The target is a GntR family transcriptional regulator.

Target sequence: MKLMQNSGVPIYQQIADSFKTDILAGRYEQGEFLPSIRGLAKDLKISVITTMKAYEQLADEGLITAAQGKGFYVNAQDSEMIKEQHLRKVEESLTDAIAAAEVAGISNDELKGMLEALLEVDK

Starting nanobody, numbered sequentially along the chain: EVQLVESGGGLVQPGGSLTLSCAASGFPVSERIMAWYRQAPGKKRELVAFIDQDGDIDYMDSVKGRFTISRDNAKNSVYLQMNSLRAEDTAVYYCAAGYELIMFDSWGQGTLVTVSS

This is the structural model for those sequences.
């Protein structure tokens, strides 16, 4: 996880957003435990309270649940939320490709052809 | 029955000091994480300080060096010594208890601290 000082986004929010992205992308399975608050604070070289604030936000959003004596585990995720996140990721990647194609002088027809060729490689 | 009762709030001038107390009943304060939260008007509640079962302590950055949390097991109480008070410290202060960080299941009613110039 990469934290940016002076980004305009509080450190605790950056932590919460990073875990939220990973959970919704399926990098944590249902029931999988996140790092302990103390362990994460040590690894990121931040205060325990900053880390607690991030985990409080994740719990308030329904992404994790506290298990006494065990830590915090990832909840079952809404399948519609997961699908929406994946669609947004595809959309962002395509938007970046379109922007790069414009800079390179690649036409829309050429770009479509490139996509078709790339899809054939996956077979 | 678990109860937490805060006291010691009041009106104080900037640069002044107050000591908040949290009297616990129904459990030994040494067996849980004890925390102070505060909520200013129109703002979200925020964690100010905690002391855990092992005596480990942490503070939010804006109060480090000014506030001190302590625990008295004989009186079954937790204290927040607040020094060098500023207007931004004005809030209702809540005592909280739990077995794990951010899993606070017991809360007091709050005590108002007003820092007014």
């Amino acid at each position: 996880m990469k934290l940016m000082q002076n980004s305009g986004v509080p450190i605790y929010q950056q932590i919460a957003d990073s875990f939220k992205t990973d959970i919704l992308a399926g990098r944590y399975e249902q029931g999988e435990f996140l790092p302990s608050i103390r362990g994460l604070a040590k690894d990121l070289k931040i205060s325990v309270i900053t880390t607690m604030k991030a985990y409080e936000q994740l719990a308030d959003e329904g992404l994790i649940t506290a298990a006494q004596g065990k830590g915090f585990y990832v909840n079952a995720q809404d399948s519609e939320m997961i699908k929406e996140q994946h669609l947004r990721k595809v959309e962002e990647s395509l938007t970046d490709a379109i922007a790069a194609a414009e800079v390179a002088g690649i036409s829309n027809d050429e770009l479509k052809g490139m996509l078709e060729a790339l899809l054939e490689v996956d077979k | 029955e678990v109860q937490l009762v805060e006291s010691g709030g009041g009106l104080v001038q900037p640069g002044g000091s107050l000591t908040l107390s949290c009297a616990a009943s129904g459990f030994p304060v040494s067996e849980r994480i004890m925390a102070w939260y505060r909520q200013a008007p129109g703002k979200k509640r925020e964690l100010v300080a905690f002391i855990d079962q092992d005596g480990d302590i942490d503070y939010m950055d804006s109060v480090k060096g000014r506030f001190t949390i302590s625990r008295d097991n004989a009186k079954n109480s937790v204290y927040l010594q607040m020094n060098s008070l500023r207007a931004e410290d004005t809030a209702v202060y809540y005592c909280a208890a739990g077995y794990e960080l951010i899993m606070f299941d017991s809360w007091g009613q709050g005590t108002l601290v007003t820092v007014s110039s």

All structures and outcomes here are computed predictions, untested by experiment.

The starting nanobody is the initial reference. The first variant combines D52S and D58K in its CDR2, where Asp52 forms a salt bridge with target Arg38 and Asp58 hydrogen-bonds to the backbone of target Val48 and Ile49. Following these substitutions, the nanobody is predicted to bind more weakly. No reliable pose emerges. Serine lacks the charge and lysine cannot accept hydrogen bonds, so either could be responsible.

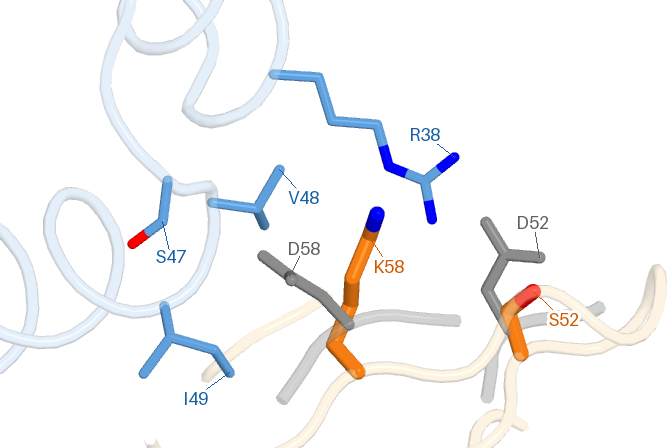
D52S and D58K beside target Arg38, Ser47, Val48 and Ile49, with old side chains gray, new ones orange and target residues blue. Each close-up shows one of several predicted models, with close polar atoms joined by dashes; a bond that most other predictions lack is treated as absent in the text.

D52E lengthens the binder's partner for target Arg38 by a methylene group. There is reason to expect that it makes binding weaker. The binder's placement becomes uncertain. Since the charge is preserved, the salt bridge may depend on the shorter reach of aspartate.

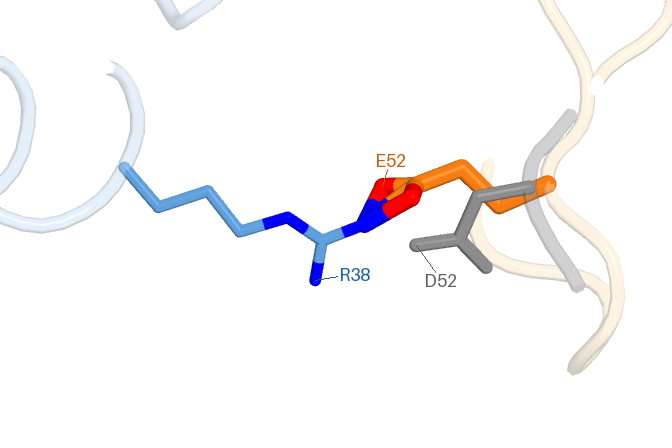
D52E beside target Arg38.

In CDR3, I102V shortens a side chain that lies against target Ile37, Met52, Tyr55, Glu56 and Phe72. Applied to this binder, it is predicted to be roughly neutral. Valine keeps all these neighbors except Tyr55, suggesting that this contact matters little. The reference retains isoleucine.

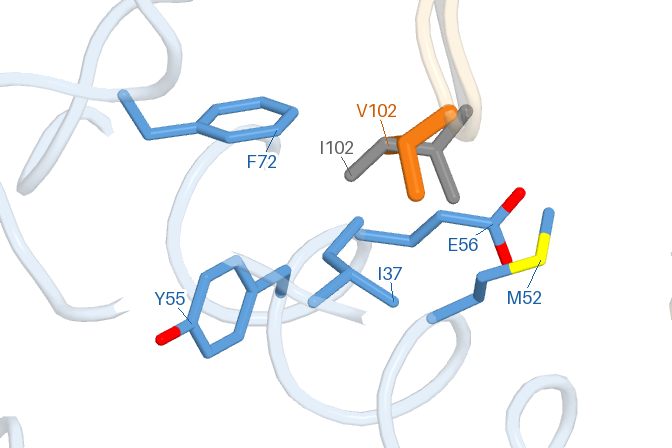
I102V among target Ile37, Met52, Tyr55, Glu56 and Phe72.

E100N replaces a CDR3 glutamate that rests against target Gln68 and hydrogen-bonds to the backbone of Gly69 in the same loop. Swapped into the reference, it impairs predicted binding. The complex has no dependable geometry, but a shorter, neutral amide plausibly holds that backbone less well than a carboxylate.

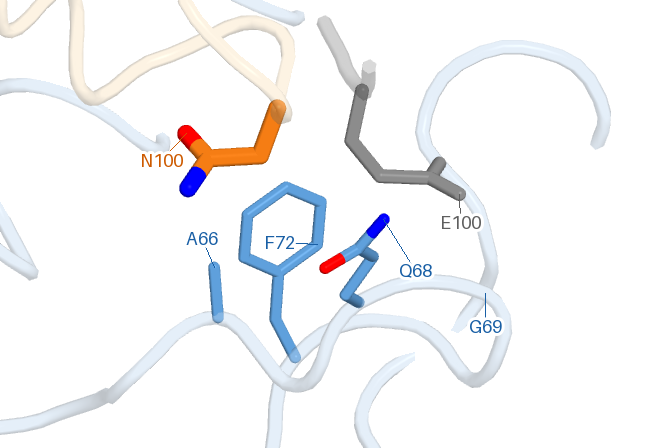
E100N near target Ala66, Gln68, Gly69 and Phe72.

The next variant pairs E100T, at that loop contact, with L101R, replacing a leucine that touches target Ile37, Arg38 and Met52. This mutant is expected to bind less avidly than the reference. Its contacts are unresolved. Threonine may fall short of the loop, or the new arginine may be repelled by target Arg38.

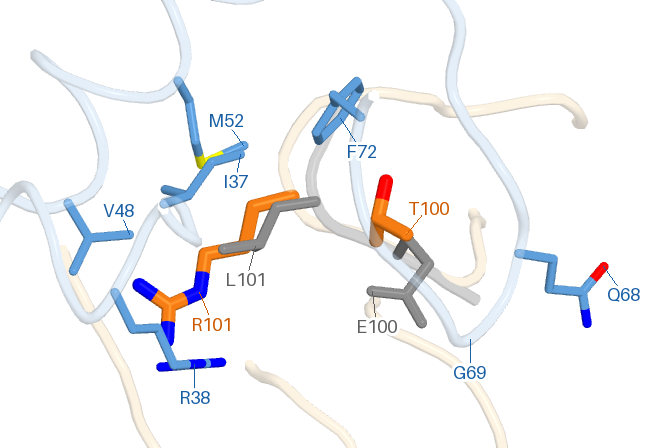
E100T and L101R, overlaid on the reference pose, with target Ile37, Arg38, Val48, Met52, Gln68, Gly69 and Phe72.

F50R replaces a CDR2 ring lying on target Val48, Ile49 and Met52, and comes with D52E opposite target Arg38. When both enter the reference, computed binding declines. No clear docking arrangement results. Arginine seems ill suited to this nonpolar patch, although D52E is already unfavorable alone.

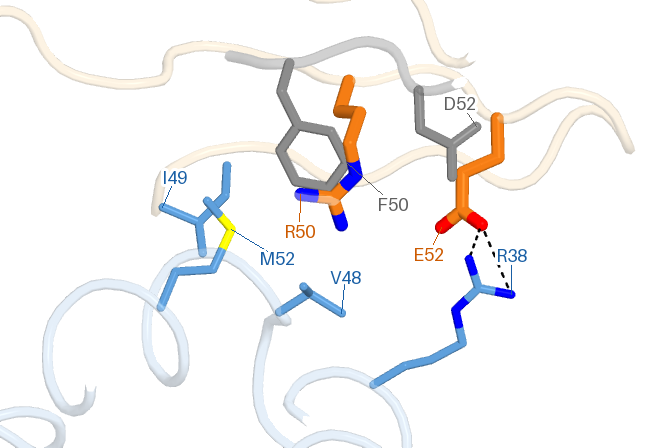
F50R and D52E beside target Arg38, Val48, Ile49 and Met52.

D52E with D58L alters both the salt bridge to target Arg38 and the acceptor facing the backbone of target Val48 and Ile49. Following this pair, the nanobody is predicted to bind more weakly. The pose is uncertain. Leucine's side chain cannot hydrogen-bond, but its effect is not separated from that of D52E.

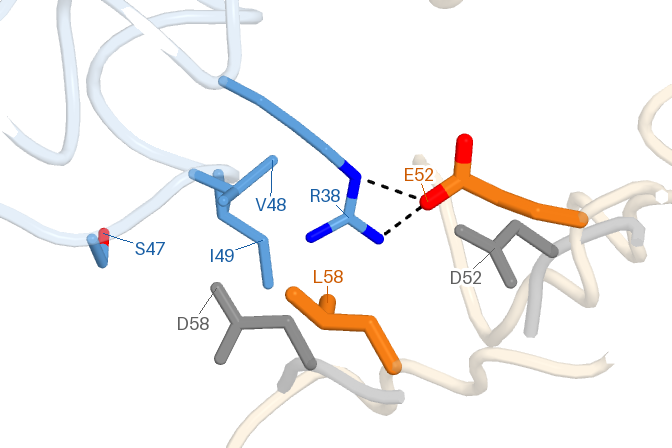
D52E and D58L near target Arg38, Ser47, Val48 and Ile49.

D52P puts proline in place of the aspartate paired with target Arg38. There is reason to expect weaker binding as a result. The nanobody cannot be placed reliably. Proline removes the charge and restricts the backbone, which might also distort CDR2.

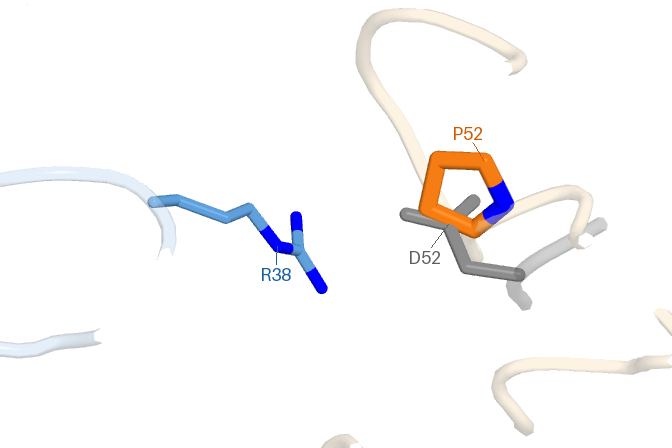
D52P beside target Arg38.

D58Y replaces the aspartate at the backbone of target Val48 and Ile49, while M103W enlarges a CDR3 residue touching target Ala66 and Phe72. Applied together, they are predicted to be detrimental to binding. Without a trustworthy structure, lost hydrogen bonds and crowding by tryptophan are both possible explanations.

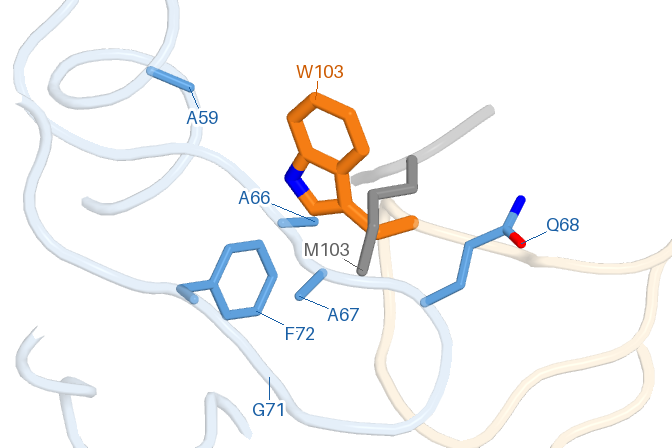
M103W among target Ala59, Ala66, Ala67, Gln68, Gly71 and Phe72.

D52Q offers target Arg38 an amide in place of its carboxylate partner. Swapped into the reference, still the starting sequence, it impairs modelled binding. The pose is again poorly defined. Taken with glutamate and proline, glutamine suggests that this position needs aspartate's particular combination of length and charge.

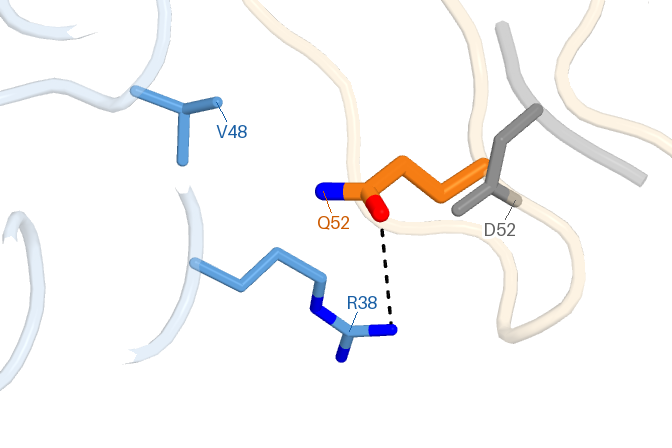
D52Q near target Arg38 and Val48.

I102Y introduces a phenolic ring where isoleucine meets target Ile37, Met52, Tyr55, Glu56 and Phe72. This mutant is expected to bind more avidly than the reference, and takes its place. Tyr102 touches target Ile37, Met52, Ala66, Gly71 and Phe72, and hydrogen-bonds to the Gly71 backbone. The ring probably fills the space between the target's helices and strands more fully.

The surrounding interface adjusts too. Binder Lys44 gains a salt bridge to target Asp60, and binder Asp58 meets target Ser47. Meanwhile binder Tyr37 loses its hydrogen bond to target Glu56, and binder Phe50 and Leu101 part from target Met52 and Ile37, respectively.

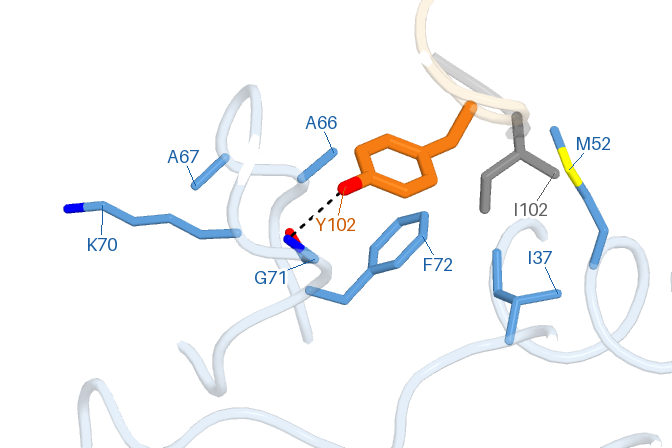
I102Y among target Ile37, Met52, Ala66, Ala67, Lys70, Gly71 and Phe72.

F104W enlarges a CDR3 residue that has no persistent target contact in the new reference. When it is introduced, predicted binding holds about steady, and it is not kept. Trp104 reaches target Met52 and binder Tyr102 meets target Glu56. However, Tyr102 loses its hold on target Gly71 and binder Met103 leaves target Ala66, so gains and losses may cancel.

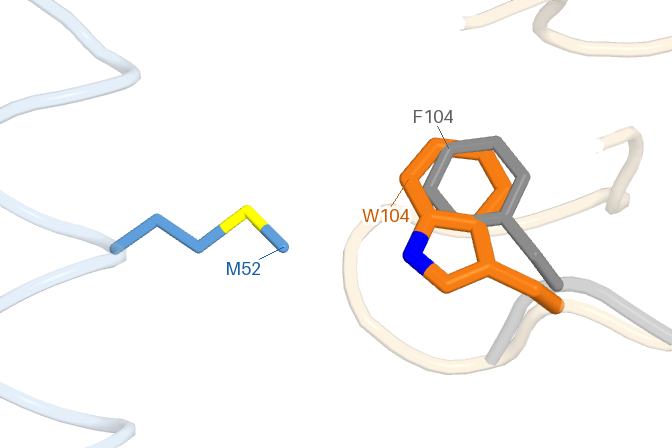
F104W beside target Met52.

Y59M changes a CDR2 residue that only grazes target Ser47 and Ile49, while E100Y replaces the glutamate at target Gln68 and Gly69. Following these substitutions, the nanobody is predicted to bind far more weakly. No credible pose is found. Exchanging the loop-binding carboxylate for a bulky ring is a plausible cause, though Y59M may contribute.

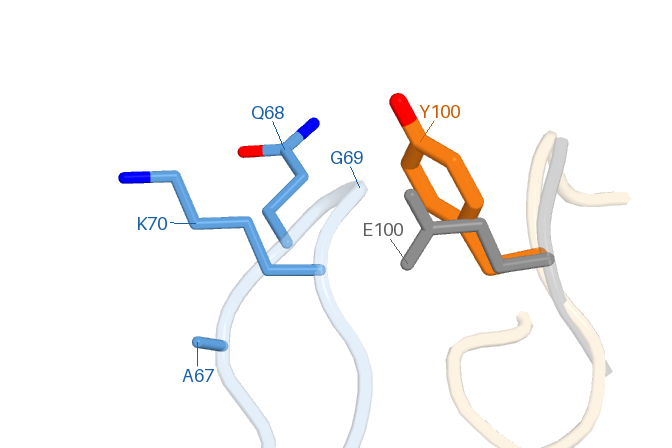
E100Y near target Ala67, Gln68, Gly69 and Lys70.

Y102R exchanges the ring contacting target Ile37, Met52, Ala66, Gly71 and Phe72 for a flexible cation. There is reason to expect that it makes binding much weaker. Its placement is unresolved, but burying a charge among these largely nonpolar residues is probably costly.

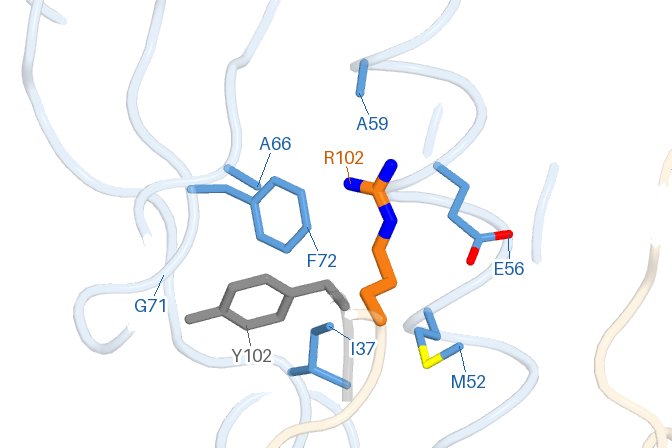
Y102R among target Ile37, Met52, Glu56, Ala59, Ala66, Gly71 and Phe72.

I57L alters a CDR2 residue without stable target contacts, and E100D shortens the acid at target Gln68 and Gly69. Applied to this binder, the pair is predicted to be detrimental. Asp100 keeps the Gly69 hydrogen bond but no longer rests on Gln68. Binder Asp58 also loses its contact with target Ser47 and its hydrogen bond to target Ile49. The shorter acid may pull the binder out of position, or Leu57 may disturb its neighbor.

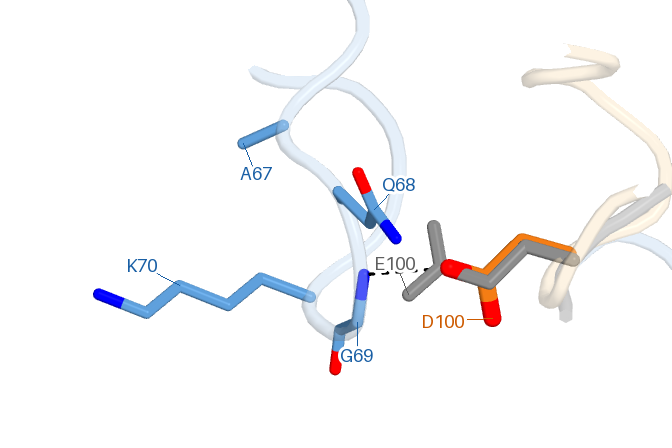
E100D near target Ala67, Gln68, Gly69 and Lys70.

D56N neutralizes a CDR2 residue with no lasting target contact, while M103F replaces the methionine lying along target Ala66, Ala67 and Gln68. Swapped into the reference, they greatly boost predicted binding, and both are carried forward. Phe103 keeps the same neighbors, Asn56 still makes no steady contact, and binder Tyr102 trades target Gly71, hydrogen bond included, for target Glu56. These contacts do not explain so large a gain. A rigid ring may cover the strand better, or removing a negative charge may help; neither substitution is tested alone.

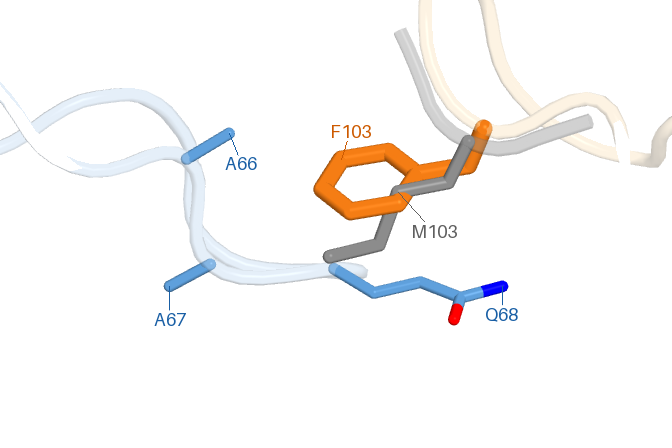
M103F beside target Ala66, Ala67 and Gln68.

E100L puts a hydrocarbon in place of the glutamate bonded to the backbone of target Gly69. This mutant is expected to bind far less avidly than the reference, and is set aside. Leu100 touches target Gln68 but loses the hydrogen bond, for which nonpolar contact apparently cannot compensate.

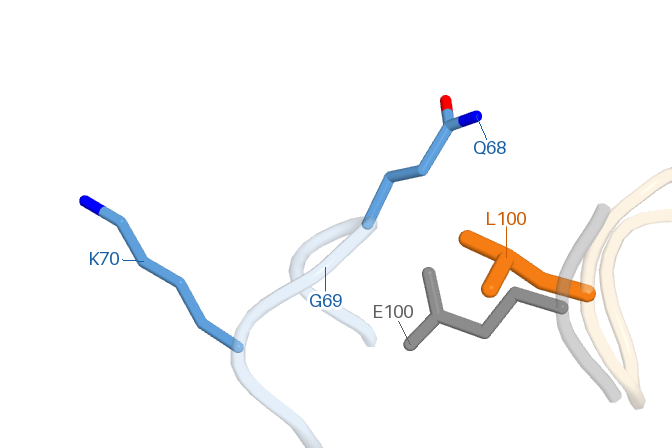
E100L near target Gln68, Gly69 and Lys70.

The best design carries D56N, I102Y and M103F. It is predicted to bind far better than the starting nanobody, with moderate confidence in the modelled interface.

Final sequence: EVQLVESGGGLVQPGGSLTLSCAASGFPVSERIMAWYRQAPGKKRELVAFIDQDGNIDYMDSVKGRFTISRDNAKNSVYLQMNSLRAEDTAVYYCAAGYELYFFDSWGQGTLVTVSS

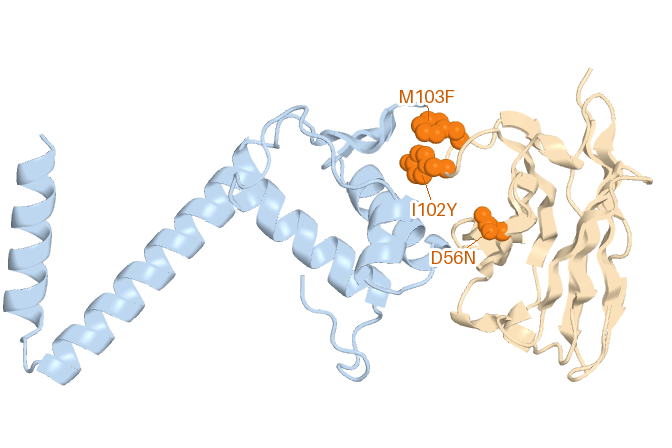
The final complex, with the target pale blue, the binder pale orange and the side chains from D56N, I102Y and M103F as orange spheres.

Against this target, the predictions favor aromatic side chains in CDR3 combined with precisely sized acids. Binder Tyr102 covers target Met52, Glu56, Ala66 and Phe72, while Phe103, favored in company with Asn56, lies along target Ala66 to Gln68. Binder Leu47, Phe50 and Leu101 supply nonpolar contact around target Val48, Ile49 and Met52.

The preferred polar partners are binder Asp52 for target Arg38, Asp58 for the target backbone at Val48 and Ile49, and Glu100 for the target backbone at Gly69. Framework Lys44 adds a salt bridge to target Asp60. Every variant that alters one of these binder acids fares worse, even when the charge is conserved. The predictions therefore favor keeping them intact and avoiding arginine against the nonpolar surface, most clearly at binder position 102, while extra bulk at position 104 offers no evident advantage.